# Editing a nanobody against a CopY family transcriptional regulator

An arginine projects from a helix of this bacterial CopY family transcriptional regulator, offering a binder both a positive charge and a long side chain to lean against. Around it lie a second arginine, small polar residues, and a phenylalanine on a nearby strand.

Target sequence: MSSKYLSKREQQIMEVVYRLGEVTALQVTEALPGNATNSTVRTLLRILEEKGQLTHKTVDGKFVYQAAHAPDREGKSALGKVVDTFFKGSVSQTVAALLDDQDQLNPDEIAELERLIAKAKQEGR

The binder is a nanobody (VHH) of 117 residues, whose framework carries the loops CDR1, CDR2 and CDR3.

Starting sequence: QVQLQESGGGLVQAGGSLRLSCAASGSFSSSFDMGWYRQAPGKQRELVAVISDDDTAYADSVKGRFTISRDNAKNTVYLQMDSLRPEDTAVYYCNAVDWDDRVSEYWGQGTQVTVSS

The predicted pose of the binder on its target:
Amino acid sequence: MSSKYLSKREQQIMEVVYRLGEVTALQVTEALPGNATNSTVRTLLRILEEKGQLTHKTVDGKFVYQAAHAPDREGKSALGKVVDTFFKGSVSQTVAALLDDQDQLNPDEIAELERLIAKAKQEGR
Amino acid sequence: QVQLQESGGGLVQAGGSLRLSCAASGSFSSSFDMGWYRQAPGKQRELVAVISDDDTAYADSVKGRFTISRDNAKNTVYLQMDSLRPEDTAVYYCNAVDWDDRVSEYWGQGTQVTVSS
């Protein structure tokens, strides 16, 4: 039995793990906003592992946690929510908004976007 | 070295209640977390509940029905199981993790819980 939803604190922990890659409970505690305690983080890490979101290994005598799935899978889910919520499910409106923000896209990125669009058209997408 | 001894398992009717106990003995640090796992026949062992200091967390399948608690004076963790269902039938294992400089994990021998319909 697994949950389809993560709590707010559980999602914050996953964001830290995706950002840092491999983490100890103490590192997660230090990276979280607010007043999270190490004991709270330890309990939530166990729950996230039970939910299939994390795995751990032992490195130099410490538990080290990492995401069970590649970050791009979670990134795709988060992006879909943004597209649906703020852009009416429109990929083209989402891309238009990104292109209007010139600070975040350089000419090399624009060329790569053109390449990706061309590739998608070739593949019948 | 830590040793875990479970007790309190047994047979109970659906809708009933049962309380499991797990006593920890030996030498452990202040960062000593305890919890319960269970394993039904043919299934993987799954987390039920964990307690770290006063912080608790539960698997979704048992939230609202099970309560984990700890008696620090006795180094004993309890699992109060209410509104039991046949799908709660499993061997219940006590688990402890000592988060000292080198992490150590300990398991009890397990206690059978059987919920009849």

Residues are numbered sequentially along each chain, not by an antibody scheme. All structures and binding outcomes here are computed predictions, not measurements. Each candidate is made from and compared with the working design, the best one so far.

## D55N+R102T

D55N+R102T leaves predicted affinity about the same. In CDR2, Asn55 preserves Asp55's hydrogen bonds to target Ser39 and Thr40, though not the one to the Thr40 backbone, and binder Asp53 gains a bond to Ser39. In CDR3, Arg102 rests against target Gly61, which Thr102 only grazes. Neither charge looks essential, although the edits could offset each other. The starting sequence remains the working design.

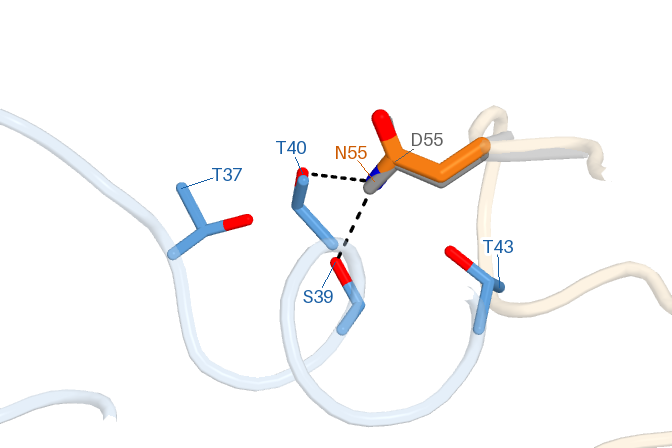
D55N with target Thr37, Ser39, Thr40 and Thr43, showing the old side chain in gray, the new one in orange and target residues in blue. The close-ups each come from a single predicted structure, whose polar contacts are dashed; the discussion ignores those that don't recur across predictions.

## D33R

With D33R, the modelled interface deteriorates sharply. Asp33 in CDR1 lies against target Arg42 and forms a salt bridge with it, whereas the candidate has no reliable placement on the target. Replacing an attractive charge pair with a repulsive one is the likely cause, and Asp33 stays.

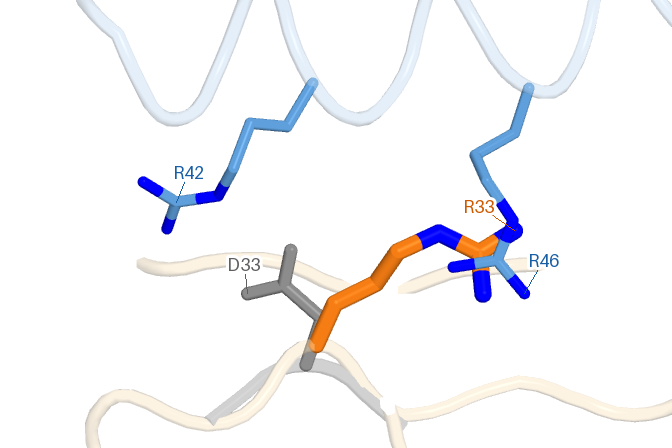
D33R laid onto the earlier design's pose, with target Arg42 and Arg46.

## S52N

S52N makes little difference to predicted affinity and is not kept. Ser52 in CDR2 touches target Ser39 and hydrogen-bonds to Arg42; Asn52 bonds to the Ser39 backbone instead. Binder Asp54 comes into contact with Ser39 while Asp53 and Asp55 lose it, suggesting a roughly even exchange.

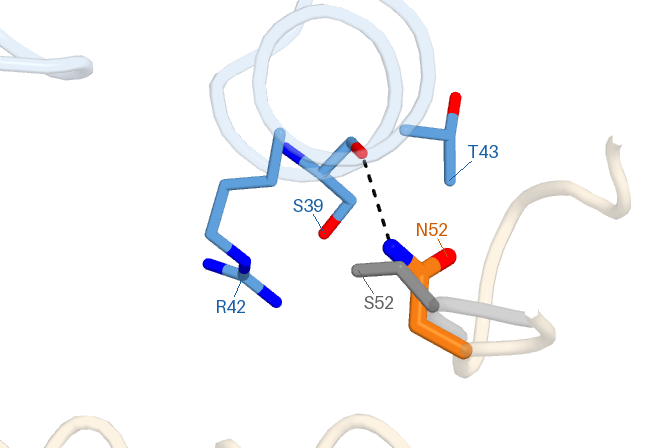
S52N beside target Ser39, Arg42 and Thr43.

## V103I

The V103I candidate is predicted to bind more weakly. Like Val103, Ile103 in CDR3 sits against target Gly61, Lys62 and Phe63 and forms a backbone-to-backbone hydrogen bond with Gly61. These unchanged contacts do not explain the loss. Valine is retained.

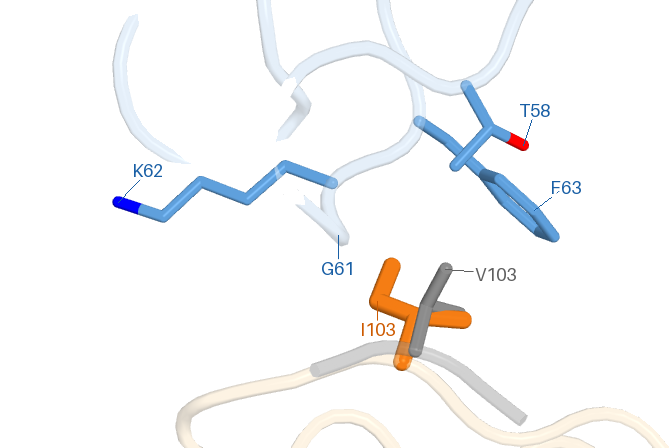
V103I with target Thr58, Gly61, Lys62 and Phe63.

## D33E+D101Y

Predicted affinity decreases greatly with D33E+D101Y, and both edits are dropped. In the working design, Asp33 pairs with target Arg42, while Asp101 in CDR3 only brushes target Gly61 and Lys62. The candidate cannot be positioned with confidence. Glutamate keeps the charge but may reach too far, although the bulky new tyrosine could also be responsible.

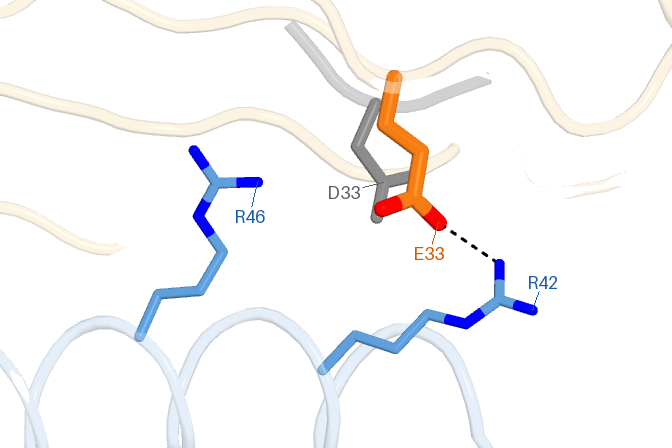
D33E near target Arg42 and Arg46.

## V103W

V103W decreases predicted affinity and is set aside. Trp103 makes no lasting contact with the target, giving up valine's hold on Gly61, Lys62 and Phe63. The hydrogen bond from binder Ser52 to target Arg42 also disappears. The indole ring is probably too large for the space that valine occupies.

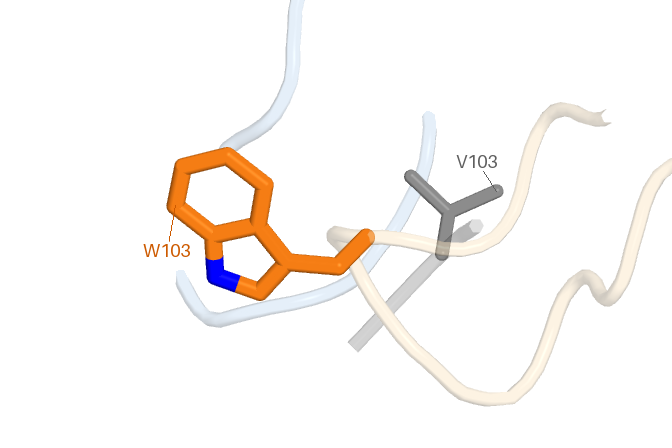
V103W with the old binder laid onto the new pose and no target residue near enough to draw.

## A57W+V97W

The modelled interface deteriorates with A57W+V97W. Ala57 in CDR2 normally fits against target Thr43 and Ile47, and Val97 in CDR3 meets target Phe63. With tryptophan at both positions, no dependable binding arrangement emerges. Crowding is plausible at either site, and neither edit goes forward.

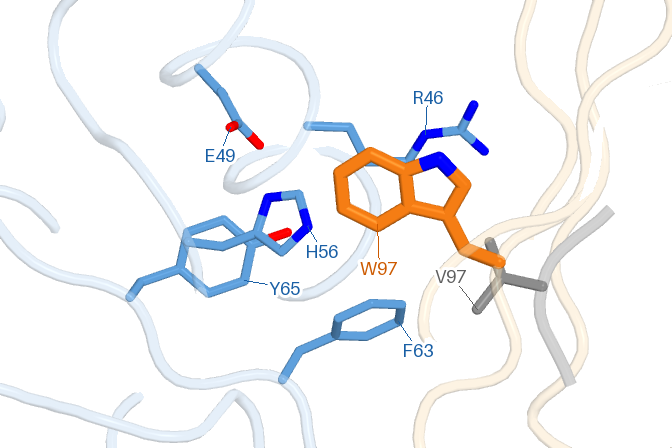
V97W with target Arg46, Glu49, His56, Phe63 and Tyr65.

## D33W

With D33W, the nanobody is predicted to bind far more weakly, so the working design stands. Tryptophan cannot reproduce the salt bridge to target Arg42, and the candidate's position becomes uncertain. Together with the arginine and glutamate candidates, this suggests a need for both negative charge and short reach at binder position 33.

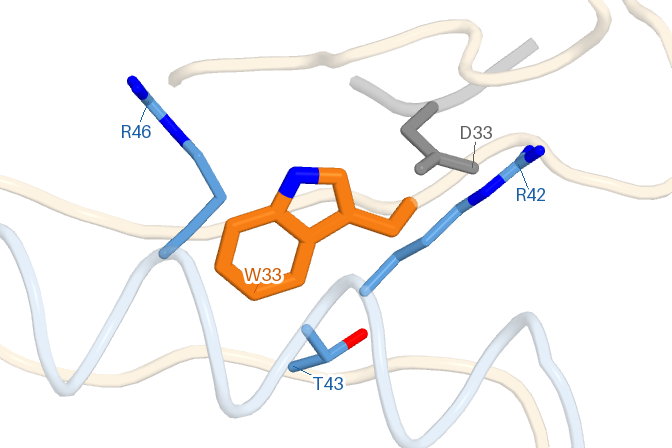
D33W beside target Arg42, Thr43 and Arg46.

## S52D+Y58P

S52D+Y58P brings a large decrease in predicted affinity and is discarded. Before the edits, Ser52 contacts target Ser39 and Arg42, and Tyr58, also in CDR2, skims target Ile47. Afterward, the complex is too uncertain to interpret. Asp52 adds charge to an already acidic loop, while proline removes a backbone hydrogen-bond donor; either could distort CDR2.

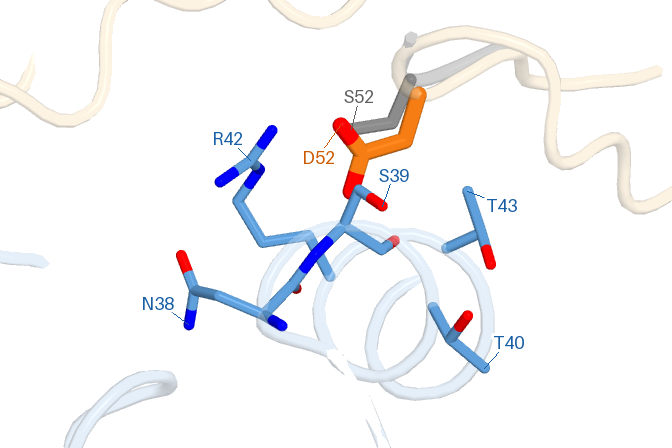
S52D laid onto the earlier design's pose, with target Asn38, Ser39, Thr40, Arg42 and Thr43.

## D55T+W99D

The D55T+W99D candidate is predicted to bind more weakly. Thr55 still hydrogen-bonds to target Ser39 and touches Thr40 and Thr43, but lacks aspartate's bonds to Thr40. In CDR3, Trp99 lies against target Arg42 and Phe63, whereas Asp99 offers only a salt bridge to Arg42. That charge pair apparently cannot repay the lost aromatic surface, the lost hydrogen bonds, or both. Neither edit is kept.

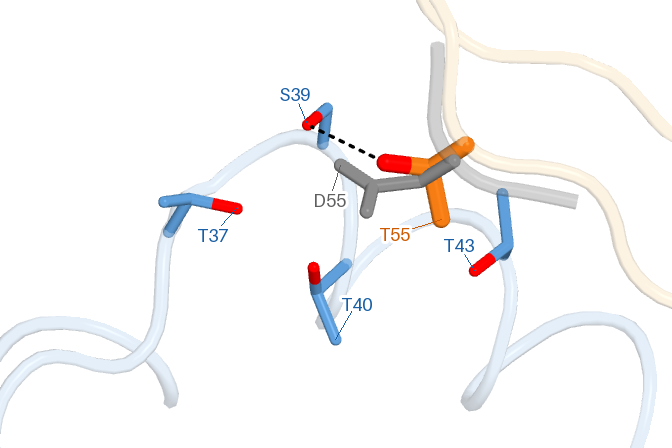
D55T with target Thr37, Ser39, Thr40 and Thr43.

## S52A

With S52A, predicted affinity increases, and the edit enters the working design. Ala52 stays against target Ser39 but gives up serine's hydrogen bond to Arg42, so the contacts alone do not explain the gain. One possibility is that the hydroxyl costs more to strip of water than its bond returns.

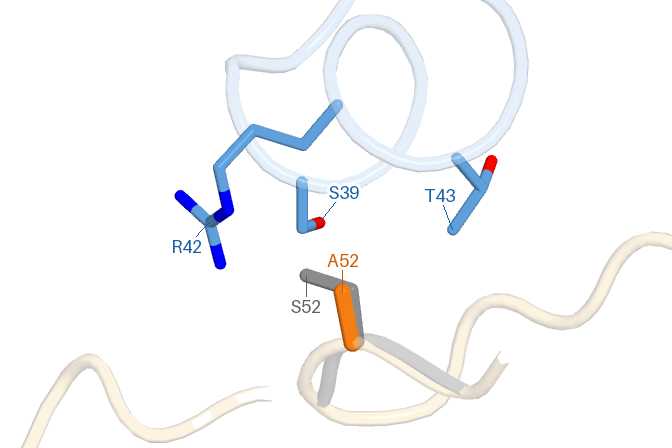
S52A beside target Ser39, Arg42 and Thr43.

## V97I+R102P

The modelled interface improves with V97I+R102P, and both edits join S52A in the working design. Val97 by now touches target Arg46 as well as Phe63, and the larger Ile97 meets the same residues, perhaps more snugly. Pro102 has less contact with target Gly61 than arginine had, but its ring may hold CDR3 in a useful shape. This candidate cannot separate the contributions.

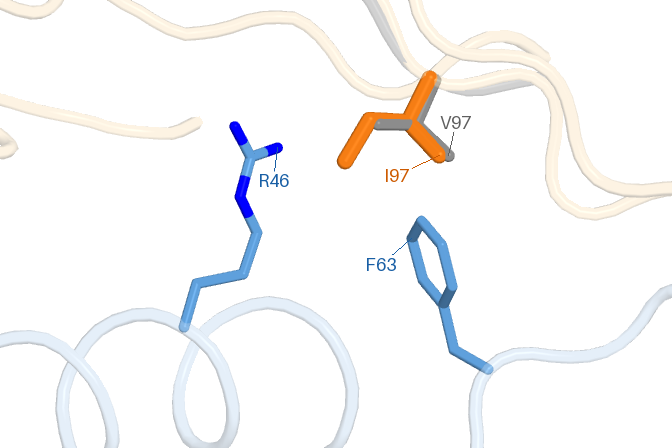
V97I with target Arg46 and Phe63.

## A52N+P102G

A52N+P102G decreases predicted affinity steeply and is not adopted. Asn52 keeps alanine's contact with target Ser39 and adds hydrogen bonds to that residue's backbone and to Thr43. Binder Asp54 also engages Ser39. However, binder Asp33 no longer nestles against target Arg42, and binder Asp53 loses both its Ser39 contact and the salt bridge to Arg42 that it has in the working design.

Gly102, like proline, hardly meets target Gly61. A disturbed grip on Arg42, a floppier CDR3, or both may outweigh the new hydrogen bonds.

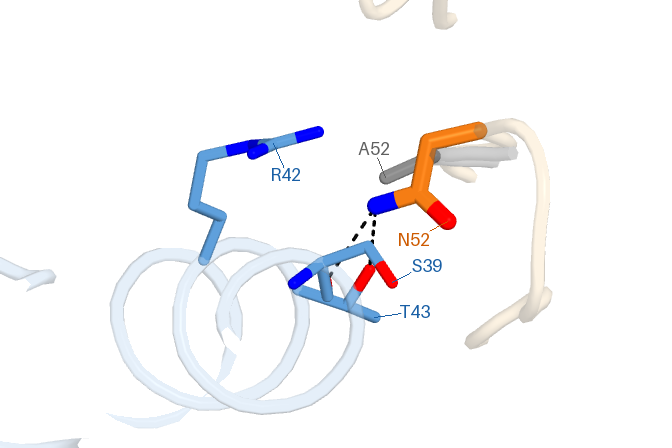
A52N near target Ser39, Arg42 and Thr43.

## V103M

With V103M, the modelled interface deteriorates badly, so valine stays. Met103 retains the backbone bond to target Gly61 and the contact with Phe63, but no longer fits closely against Gly61 and Lys62. Binder Ile97 also loses target Arg46, and binder Trp99 loses the contacts it now has with target Ala25 and Tyr65. The longer side chain seems to unsettle much of CDR3.

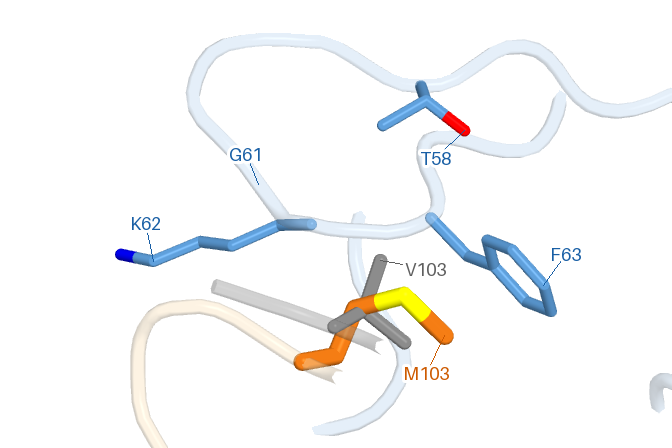
V103M with target Thr58, Gly61, Lys62 and Phe63.

## P102S

The P102S candidate is predicted to bind more weakly, and proline is retained. Both residues only graze target Gly61, yet the salt bridge between binder Asp53 and target Arg42 disappears. This isolated edit supports a role for proline, probably through loop shape.

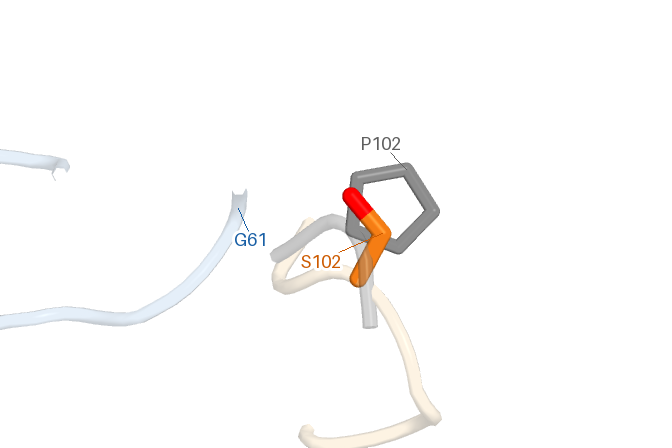
P102S beside target Gly61.

## I51S+P102I

Predicted affinity decreases with I51S+P102I. Position 51 in CDR2 has no consistent target contact before or after. Ile102 sits closer against target Gly61 than proline does, and binder Asp101 gains a backbone hydrogen bond with target Lys62. Meanwhile, binder Val103 loses its close fit to Gly61 and Lys62, and Trp99 loses target Tyr65. CDR3 may have shifted, or Ser51 may support CDR2 less well. The working design is unchanged.

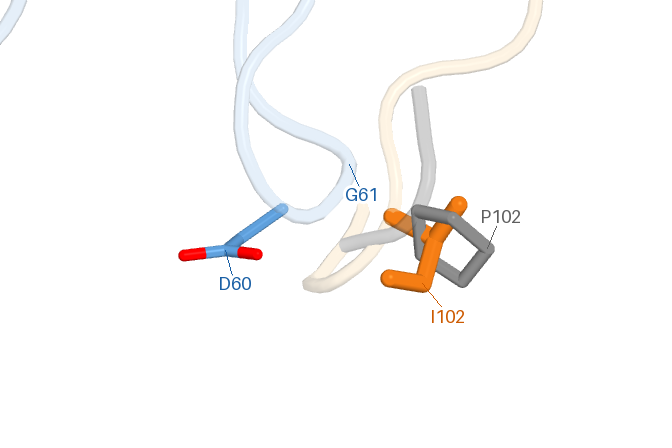
P102I with target Asp60 and Gly61.

## N95D

Predicted affinity holds roughly steady with N95D, which is not carried forward. The hydrogen bond from Asn95 in CDR3 to target Arg46 becomes a salt bridge. The added attraction may be cancelled by the greater cost of taking a charged group out of water.

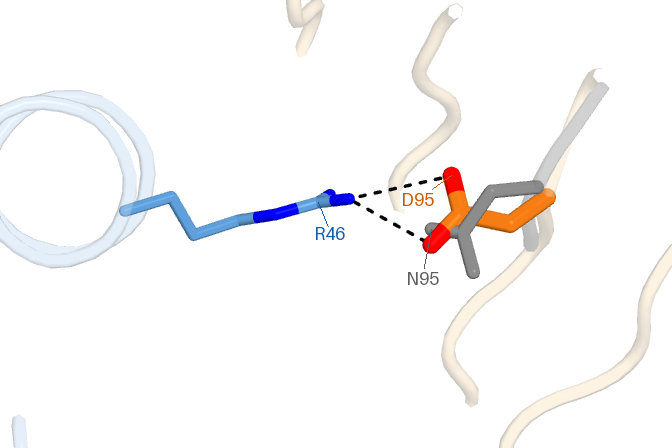
N95D beside target Arg46.

## D55Y+V103F

With D55Y+V103F, the nanobody is predicted to bind much more weakly, and both edits are dropped. Aromatic rings replace Asp55, which bonds to target Ser39 and Thr40, and Val103, which fits against target Gly61, Lys62 and Phe63. No trustworthy complex results. This agrees with the other enlargements of Val103, although Tyr55 may contribute too.

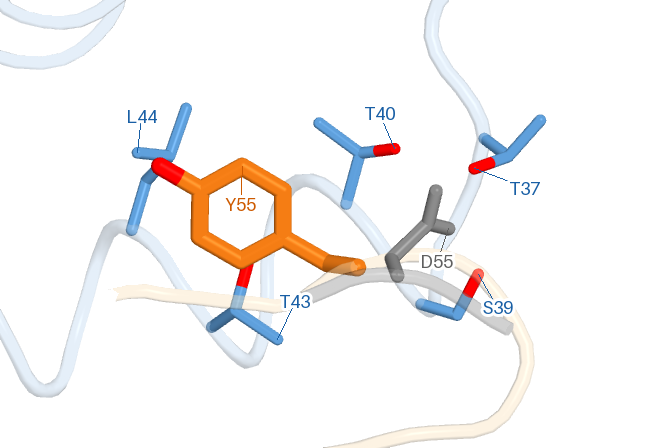
D55Y laid onto the earlier design's pose, with target Thr37, Ser39, Thr40, Thr43 and Leu44.

## S52A+V97I+R102P

The best design overall carries S52A+V97I+R102P. It is predicted to bind far more tightly than the starting nanobody, although confidence in its modelled interface is only moderate.

Final sequence: QVQLQESGGGLVQAGGSLRLSCAASGSFSSSFDMGWYRQAPGKQRELVAVIADDDTAYADSVKGRFTISRDNAKNTVYLQMDSLRPEDTAVYYCNAIDWDDPVSEYWGQGTQVTVSS

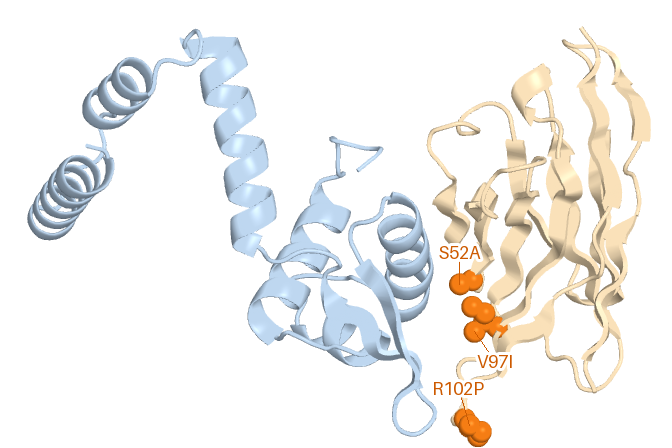
The whole final complex, with the target in pale blue, the binder in pale orange and side chains that differ from the start as orange spheres.

## What this target wants from a binder

Around target Arg42, the predictions favor short acidic side chains and an aromatic surface. Binder Asp33 and Asp53 supply the salt bridges, while Trp99 lies against the arginine and reaches target Ala25, Phe63 and Tyr65. Beside target Ser39 and Thr40, they favor a small alanine at binder position 52 and a hydrogen-bonding aspartate, or perhaps asparagine, at 55.

Against target Phe63, the modelled preference is for branched hydrophobic residues: Val103, and Ile97 as introduced together with the potentially loop-stiffening Pro102. Facing target Arg46, binder position 95 accepts either asparagine or aspartate. Binder Tyr37 also hydrogen-bonds to Arg46, and binder Leu47, Val50 and Ala57 cover the target helix, though none of these is tested on its own.

The predictions argue against replacing Asp33, enlarging Val103 or giving up Pro102. They also caution against choosing an edit simply because it adds a hydrogen bond or salt bridge, since side-chain fit and loop shape appear to matter at least as much on this surface.